# Fitting a nanobody to a DUF6898 protein

The target is a DUF6898 domain-containing protein from Hyphomonadaceae. Its site combines a strand, the loop that follows it and a neighbouring helix.

Target sequence: MADRDSIYIEILPVGNALEIVAINSKTGREVRFVAPSSTPEDEIKRLARAKMDYVERKAAEAAKDKDDPPQDGRGGIIV

Starting nanobody: EVQLVESGGGLVQPGRSLTLSCAASGFTVSDYQMGWYRQAPGKQRELVAAIFEDIILYADSVKGRFTISRDNAKNSIYLQMNSLRPEDTALYYCAAEEFDEGGRFYWGQGTQVTVSS

This is the structural model for those sequences.
């Protein structure tokens, strides 16, 4: 079973709904969504995780060929 | 262009059924939280049902009577409404919620459901 980043979840009642803000504690990525006010916390967590995983997968696909600058940038300049 | 087009509303007697449809264009429904909302006169708009991947949510007031579904091939969502009651009378909207760009919503124009004798 693979470890997953922790997600911080904030639930705010807004009118007849809940507004959920979920933040990946490692990356800082944020997702927002609404749910019915009666939604069990376990379902909110499940949905927040699913949306976070989707967004992070899409971000990784968009960045698939990007390199970080070399961490040994002085070493990457061997010439 | 993003569009959501609802259909299937009408006047029905209590206890009867209706199916609402929402055809989407300009985006793929499986990439969004899709939902059905309703607004009765003088009331706040209310989330009735939502779907993302295999996760489905319902408001307590409709659990066991309404079923949301998604057909990815037709890029559409549906709301099967059974055992309709007068308090289900409302303008029903299809919505798509972006969740990684500040929570932007796309809305249809709505389809009226009236439940009356």
């Amino acid at each position: 079973m693979a470890d997953r980043d922790s997600i911080y979840i904030e639930i705010l009642p807004v009118g007849n709904a809940l507004e959920i803000v979920a933040i990946n504690s490692k990356t800082g990525r944020e997702v927002r969504f609404v749910a019915p006010s009666s939604t069990p916390e376990d379902e909110i967590k499940r949905l927040a995780r699913a949306k976070m995983d989707y967004v992070e997968r899409k971000a990784a696909e968009a960045a698939k060929d990007k390199d970080d600058p070399p961490q040994d940038g002085r070493g990457g300049i061997i010439v | 262009e993003v569009q959501l087009v609802e259909s299937g509303g009408g006047l029905v007697q209590p206890g009867r059924s209706l199916t609402l449809s929402c055809a989407a264009s300009g985006f793929t429904v499986s990439d969004y939280q899709m939902g059905w909302y309703r607004q009765a006169p003088g009331k706040q708009r209310e989330l009735v049902a939502a779907i993302f991947e295999d996760i489905i949510l319902y408001a307590d007031s409709v659990k066991g009577r309404f079923t949301i579904s998604r057909d990815n091939a037709k890029n559409s969502i549906y709301l099967q409404m059974n055992s309709l009651r007068p308090e289900d009378t409302a303008l029903y909207y299809c919505a798509a919620e972006e969740f990684d760009e500040g929570g932007r919503f796309y809305w249809g124009q709505g389809t009226q459901v009236t439940v009356s004798s």

Nothing here is measured: every structure and outcome is a computed prediction. Residues are numbered sequentially along each chain, without an antibody numbering scheme.

The target's strand, Glu30 to Ala35, offers backbone hydrogen bonds, while its helix presents Leu47, Ala50, Lys51 and Tyr54. Each mutant is built on and compared with the current lead, initially the starting nanobody.

## CDR2 and its surroundings

Is Phe52Leu likely to strengthen binding?

Prediction: No, it probably weakens it. In CDR2, Phe52 rests against target Leu47, Ala50, Lys51 and Tyr54. Leucine may be too small to cover that patch, though the mutant cannot be placed reliably.

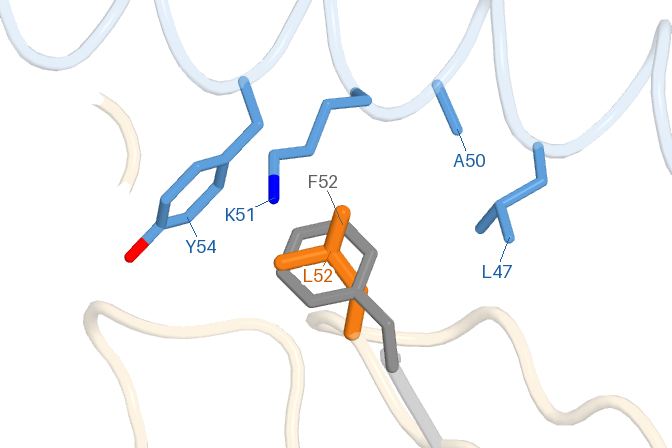
Phe52Leu, with the old side chain gray, the new one orange and target Leu47, Ala50, Lys51 and Tyr54 blue. Throughout, dashed lines are the polar contacts of just the one model drawn; only those that persist from model to model count as bonds in the text.

How do Asp54Thr and Tyr58Arg change binding?

Prediction: They are expected to erode it. In CDR2, Asp54 only grazes target Arg46, and Tyr58 brushes target Pro36 and Ser38. These light contacts and the mutant's uncertain pose leave the loss unexplained.

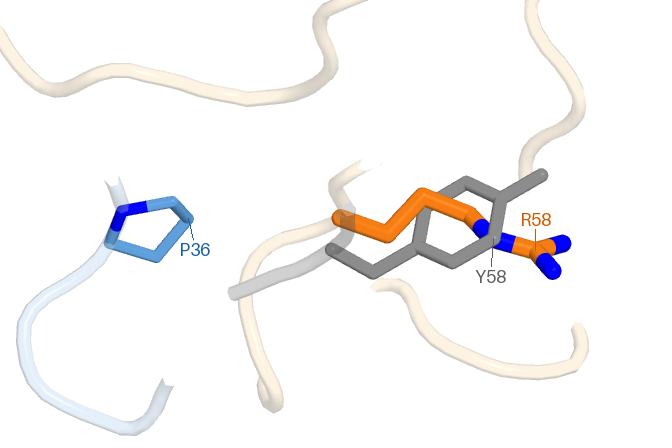
Tyr58Arg beside target Pro36.

Are Asp31Leu, Ile55Trp and Phe105Met favourable together?

Prediction: Unfavourable. Asp31 in CDR1 hydrogen-bonds to target Tyr54, Ile55 in CDR2 meets target Arg46 and Leu47, and Phe105 in CDR3 covers target Val34. Tryptophan might crowd the helix, but no dependable pose emerges and no single mutation can be blamed.

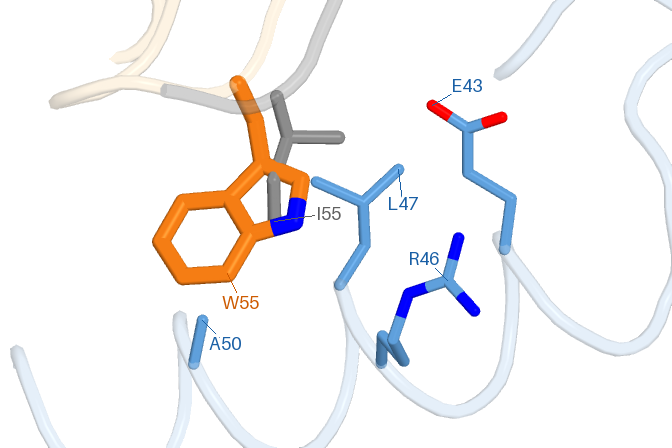
Ile55Trp near target Glu43, Arg46, Leu47 and Ala50.

## Between strand and helix

Does the nanobody bind better with Glu97Tyr?

Prediction: No, about the same. In CDR3, Glu97 touches target Phe33 and hydrogen-bonds to the target's Val34 backbone. Tyrosine instead bonds to target Glu19 and lies along the strand. Losses elsewhere, including binder Gln33's bond to target Lys51, may offset the gains. Glu97 stays.

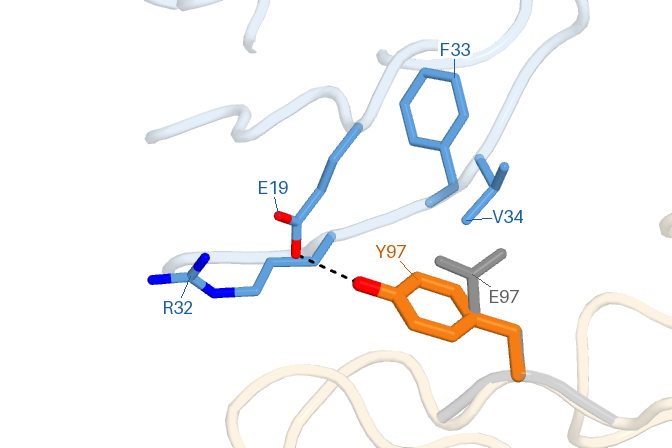
Glu97Tyr with target Glu19, Arg32, Phe33 and Val34, the old binder overlaid on the new pose.

Is Gln33Asp likely to tighten binding?

Prediction: No, it probably loosens it. Gln33 in CDR1 bridges strand and helix, hydrogen-bonding to the target's Val34 backbone and Lys51. The new pose is uncertain, but aspartate is shorter and has no side-chain hydrogen to donate, so it plausibly cannot do both jobs.

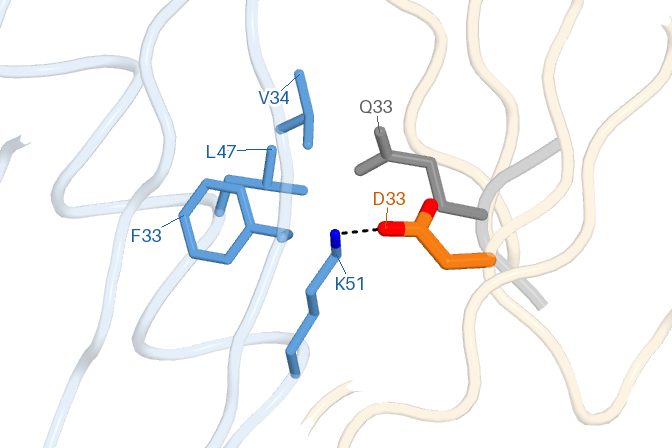
Gln33Asp among target Phe33, Val34, Leu47 and Lys51.

What does Phe99Val do to binding?

Prediction: It boosts modelled binding greatly and becomes the current lead. In CDR3, Phe99 contacts target Lys51, Tyr54 and Val55 and pairs its backbone with target Arg32. Valine keeps only the Lys51 and Tyr54 contacts, but binder Glu97 gains a salt bridge to target Lys51, and framework Gln44 and Glu46 reach target Asn16. The smaller side chain may let the whole nanobody settle better.

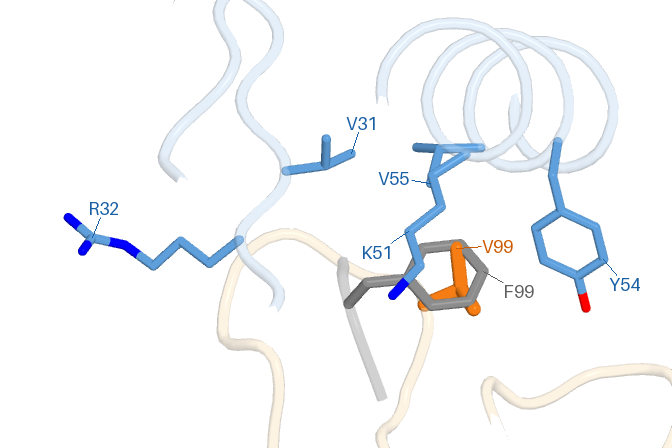
Phe99Val with target Arg32, Lys51, Tyr54 and Val55.

Is pairing Gln33Arg with Glu101Asp favourable?

Prediction: Strongly unfavourable, with no trustworthy pose. Arginine replaces the bridging glutamine with a positive charge near target Lys51, while Glu101 in CDR3 only skims the strand. Repulsion is a plausible cause, though the mutations are not separated.

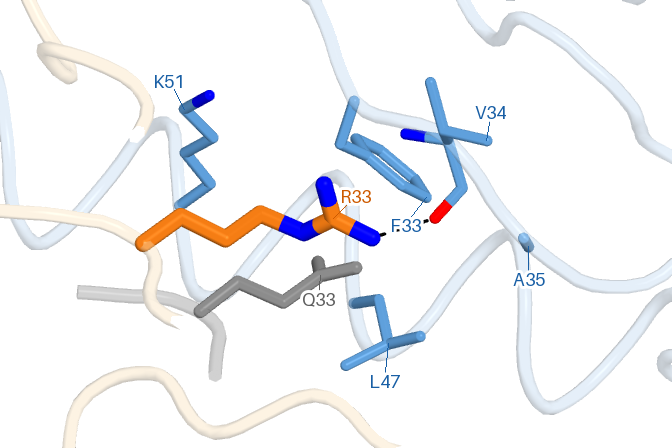
Gln33Arg among target Phe33, Val34, Leu47 and Lys51.

Is binding better with Phe52Leu, Leu57Gln and Val99Ile?

Prediction: No, far worse. The pose shifts, and Leu52 retains only target Tyr54 from the ring's patch. CDR2 position 57 leaves target Pro36, Thr39 and Glu43 to hydrogen-bond with target Val34 and Lys51, while Ile99 reaches target Val31 and Val55. Binder Gln33 loses its strand bond, and the new contacts apparently fail to compensate.

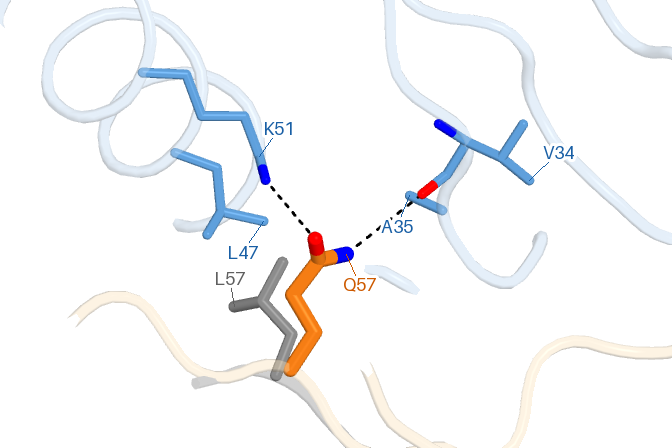
Leu57Gln with target Val34, Ala35, Leu47 and Lys51, the old binder overlaid on the new pose.

Is Val99Ile alone likely to strengthen binding?

Prediction: No, it probably weakens it sharply. Isoleucine keeps valine's contacts with target Lys51 and Tyr54 and adds target Val55, which phenylalanine also touches. The contacts do not explain so large a drop, but space here may be tight.

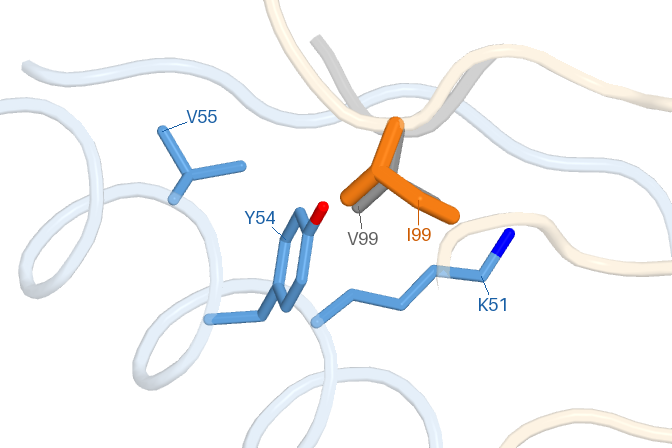
Val99Ile against target Lys51, Tyr54 and Val55.

## The rim of the site

How do Asp31Phe and Glu53Gln affect binding?

Prediction: They leave it roughly as is, and neither is carried forward. Phe31 leans on target Tyr54, which aspartate only brushes in this comparison, while CDR2 position 53 loses its salt bridge to target Arg57. The effects may cancel.

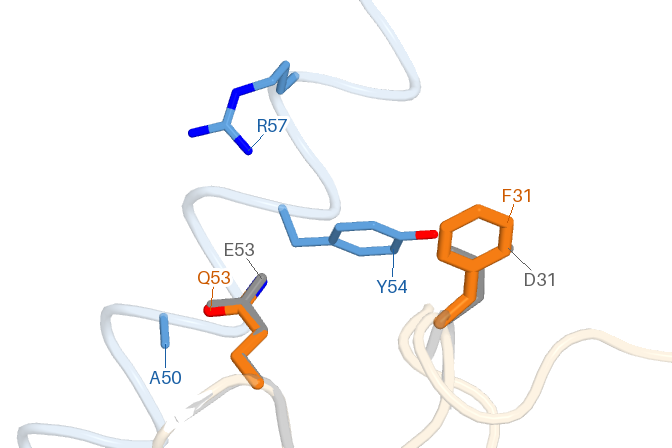
Glu53Gln and Asp31Phe near target Ala50, Tyr54 and Arg57.

Are Glu101Thr and Phe105Ile favourable or unfavourable?

Prediction: Favourable, and this mutant becomes the current lead. Thr101 settles against target Glu30, where glutamate made only glancing contact, and Ile105 largely gives up the ring's contact with target Val34. Either mutation could account for the gain.

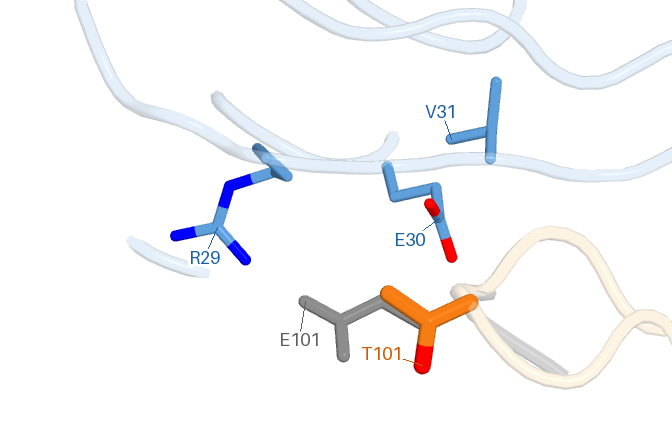
Glu101Thr beside target Arg29, Glu30 and Val31.

Does the nanobody bind better with Glu53Leu, Thr101Arg and Gly103Glu?

Prediction: No, worse. Leucine cannot keep the salt bridge to target Arg57, and Arg101 trades contact with target Glu30 for a light touch on target Arg32. Glu103 in CDR3 finds no lasting partner, so little seems to repay those losses.

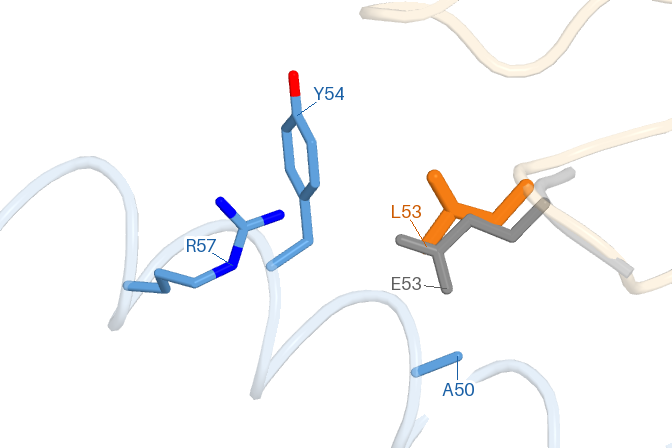
Glu53Leu near target Ala50, Tyr54 and Arg57.

## Across the helix and along the strand

Are Asp31Tyr, Glu53Asp and Leu57Thr likely to improve binding?

Prediction: No, they probably weaken it greatly. Tyr31 loses the hydrogen bond to target Tyr54, Asp53 appears too short to reach target Arg57, and Thr57 holds only target Pro36. Binder Glu97's salt bridge also disappears, so the damage may be cumulative.

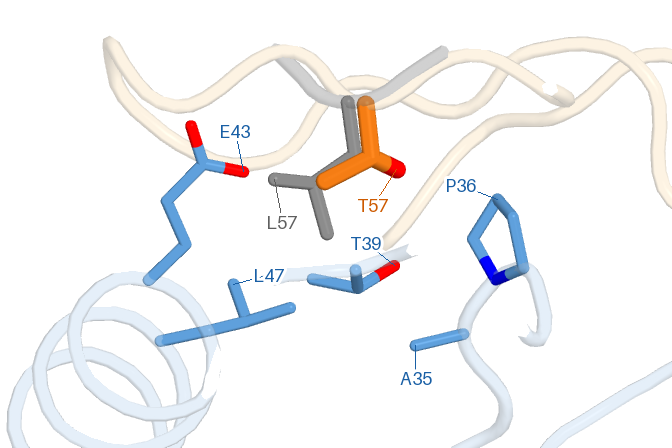
Leu57Thr with target Pro36, Thr39 and Glu43.

What happens to binding with Gln33Val and Val99Trp?

Prediction: It erodes severely. Val33 still touches target Lys51 but cannot make glutamine's hydrogen bonds. Trp99 meets target Val55 instead of Lys51 and Tyr54, perhaps because it cannot fit where valine sits. Both changes could contribute.

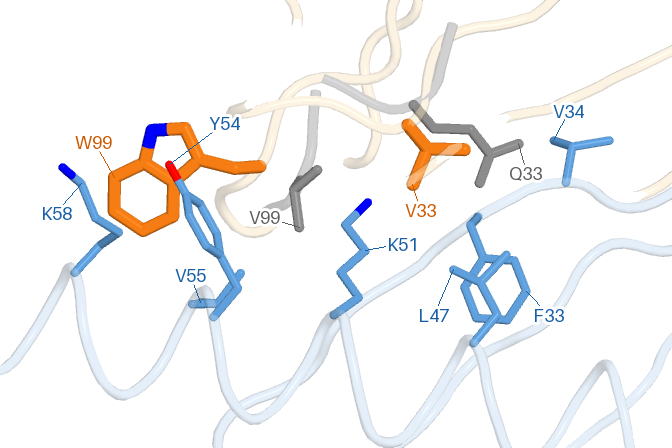
Val99Trp and Gln33Val with target Val34, Lys51, Tyr54 and Val55.

Is Phe52Arg favourable for binding?

Prediction: Highly unfavourable, and the mutant finds no convincing placement. A flexible, charged side chain is probably a poor substitute for a flat ring against target Leu47, Ala50 and Tyr54, especially beside the target's positive Lys51.

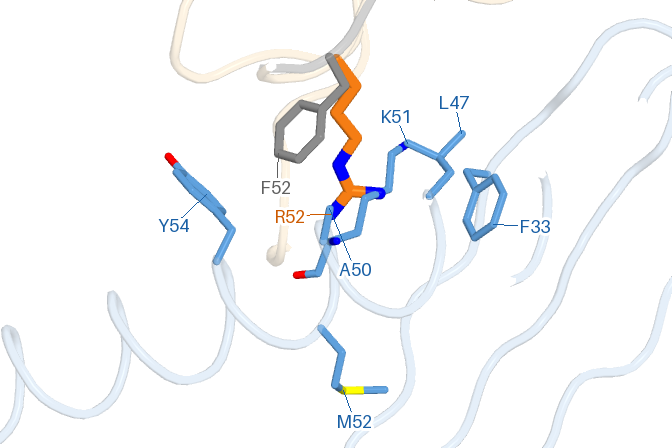
Phe52Arg overlaid on the earlier pose, with target Leu47, Ala50, Lys51 and Tyr54.

Is binding better with Asp31Phe, Thr101Glu and Gly102Ile?

Prediction: Yes, better, and all three are kept. Phe31 lies against target Tyr54 without aspartate's hydrogen bond. Glu101 maintains contact with target Glu30 and adds a backbone hydrogen bond to target Arg32, which Ile102, like glycine, barely reaches. Aromatic packing or a better-seated CDR3 may help, but the credit cannot be divided.

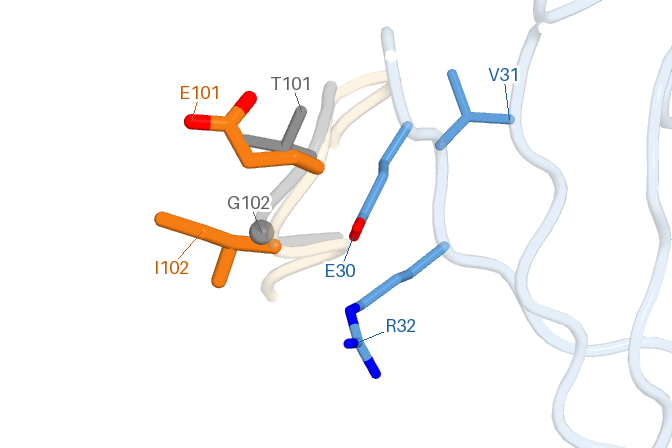
Thr101Glu and Gly102Ile beside target Glu30, Val31 and Arg32.

## The whole interface

The best design overall carries Asp31Phe, Phe99Val, Gly102Ile and Phe105Ile, with position 101 back at glutamate. It is predicted to bind far better than the start, through a confidently modelled interface.

Final nanobody: EVQLVESGGGLVQPGRSLTLSCAASGFTVSFYQMGWYRQAPGKQRELVAAIFEDIILYADSVKGRFTISRDNAKNSIYLQMNSLRPEDTALYYCAAEEVDEIGRIYWGQGTQVTVSS

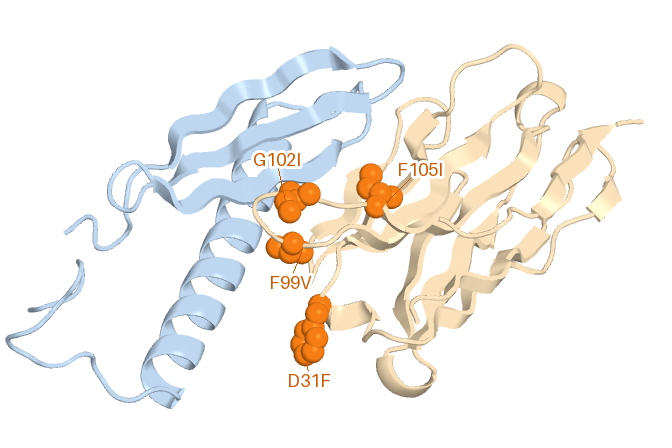
The final complex, with the target pale blue, the binder pale orange and side chains that differ from the start as orange spheres.

The predictions favor a binder that grips strand and helix together. Gln33 and Glu97 supply polar groups linking the target's Val34 backbone to its Lys51. Position 52 suits an aromatic ring against the helix, and position 99 a compact valine.

Around that centre, binder Leu47, Ile55 and Leu57 provide nonpolar packing, and Phe31 meets target Tyr54. Acidic Glu53 and Asp54 pair with target Arg57 and Arg46 respectively, while the CDR3 backbone at 100 and 101 bonds to target Arg32.

The predictions argue against leucine or arginine at 52, losing glutamine's hydrogen bonds at 33, and side chains larger than valine at 99, even when they add a contact.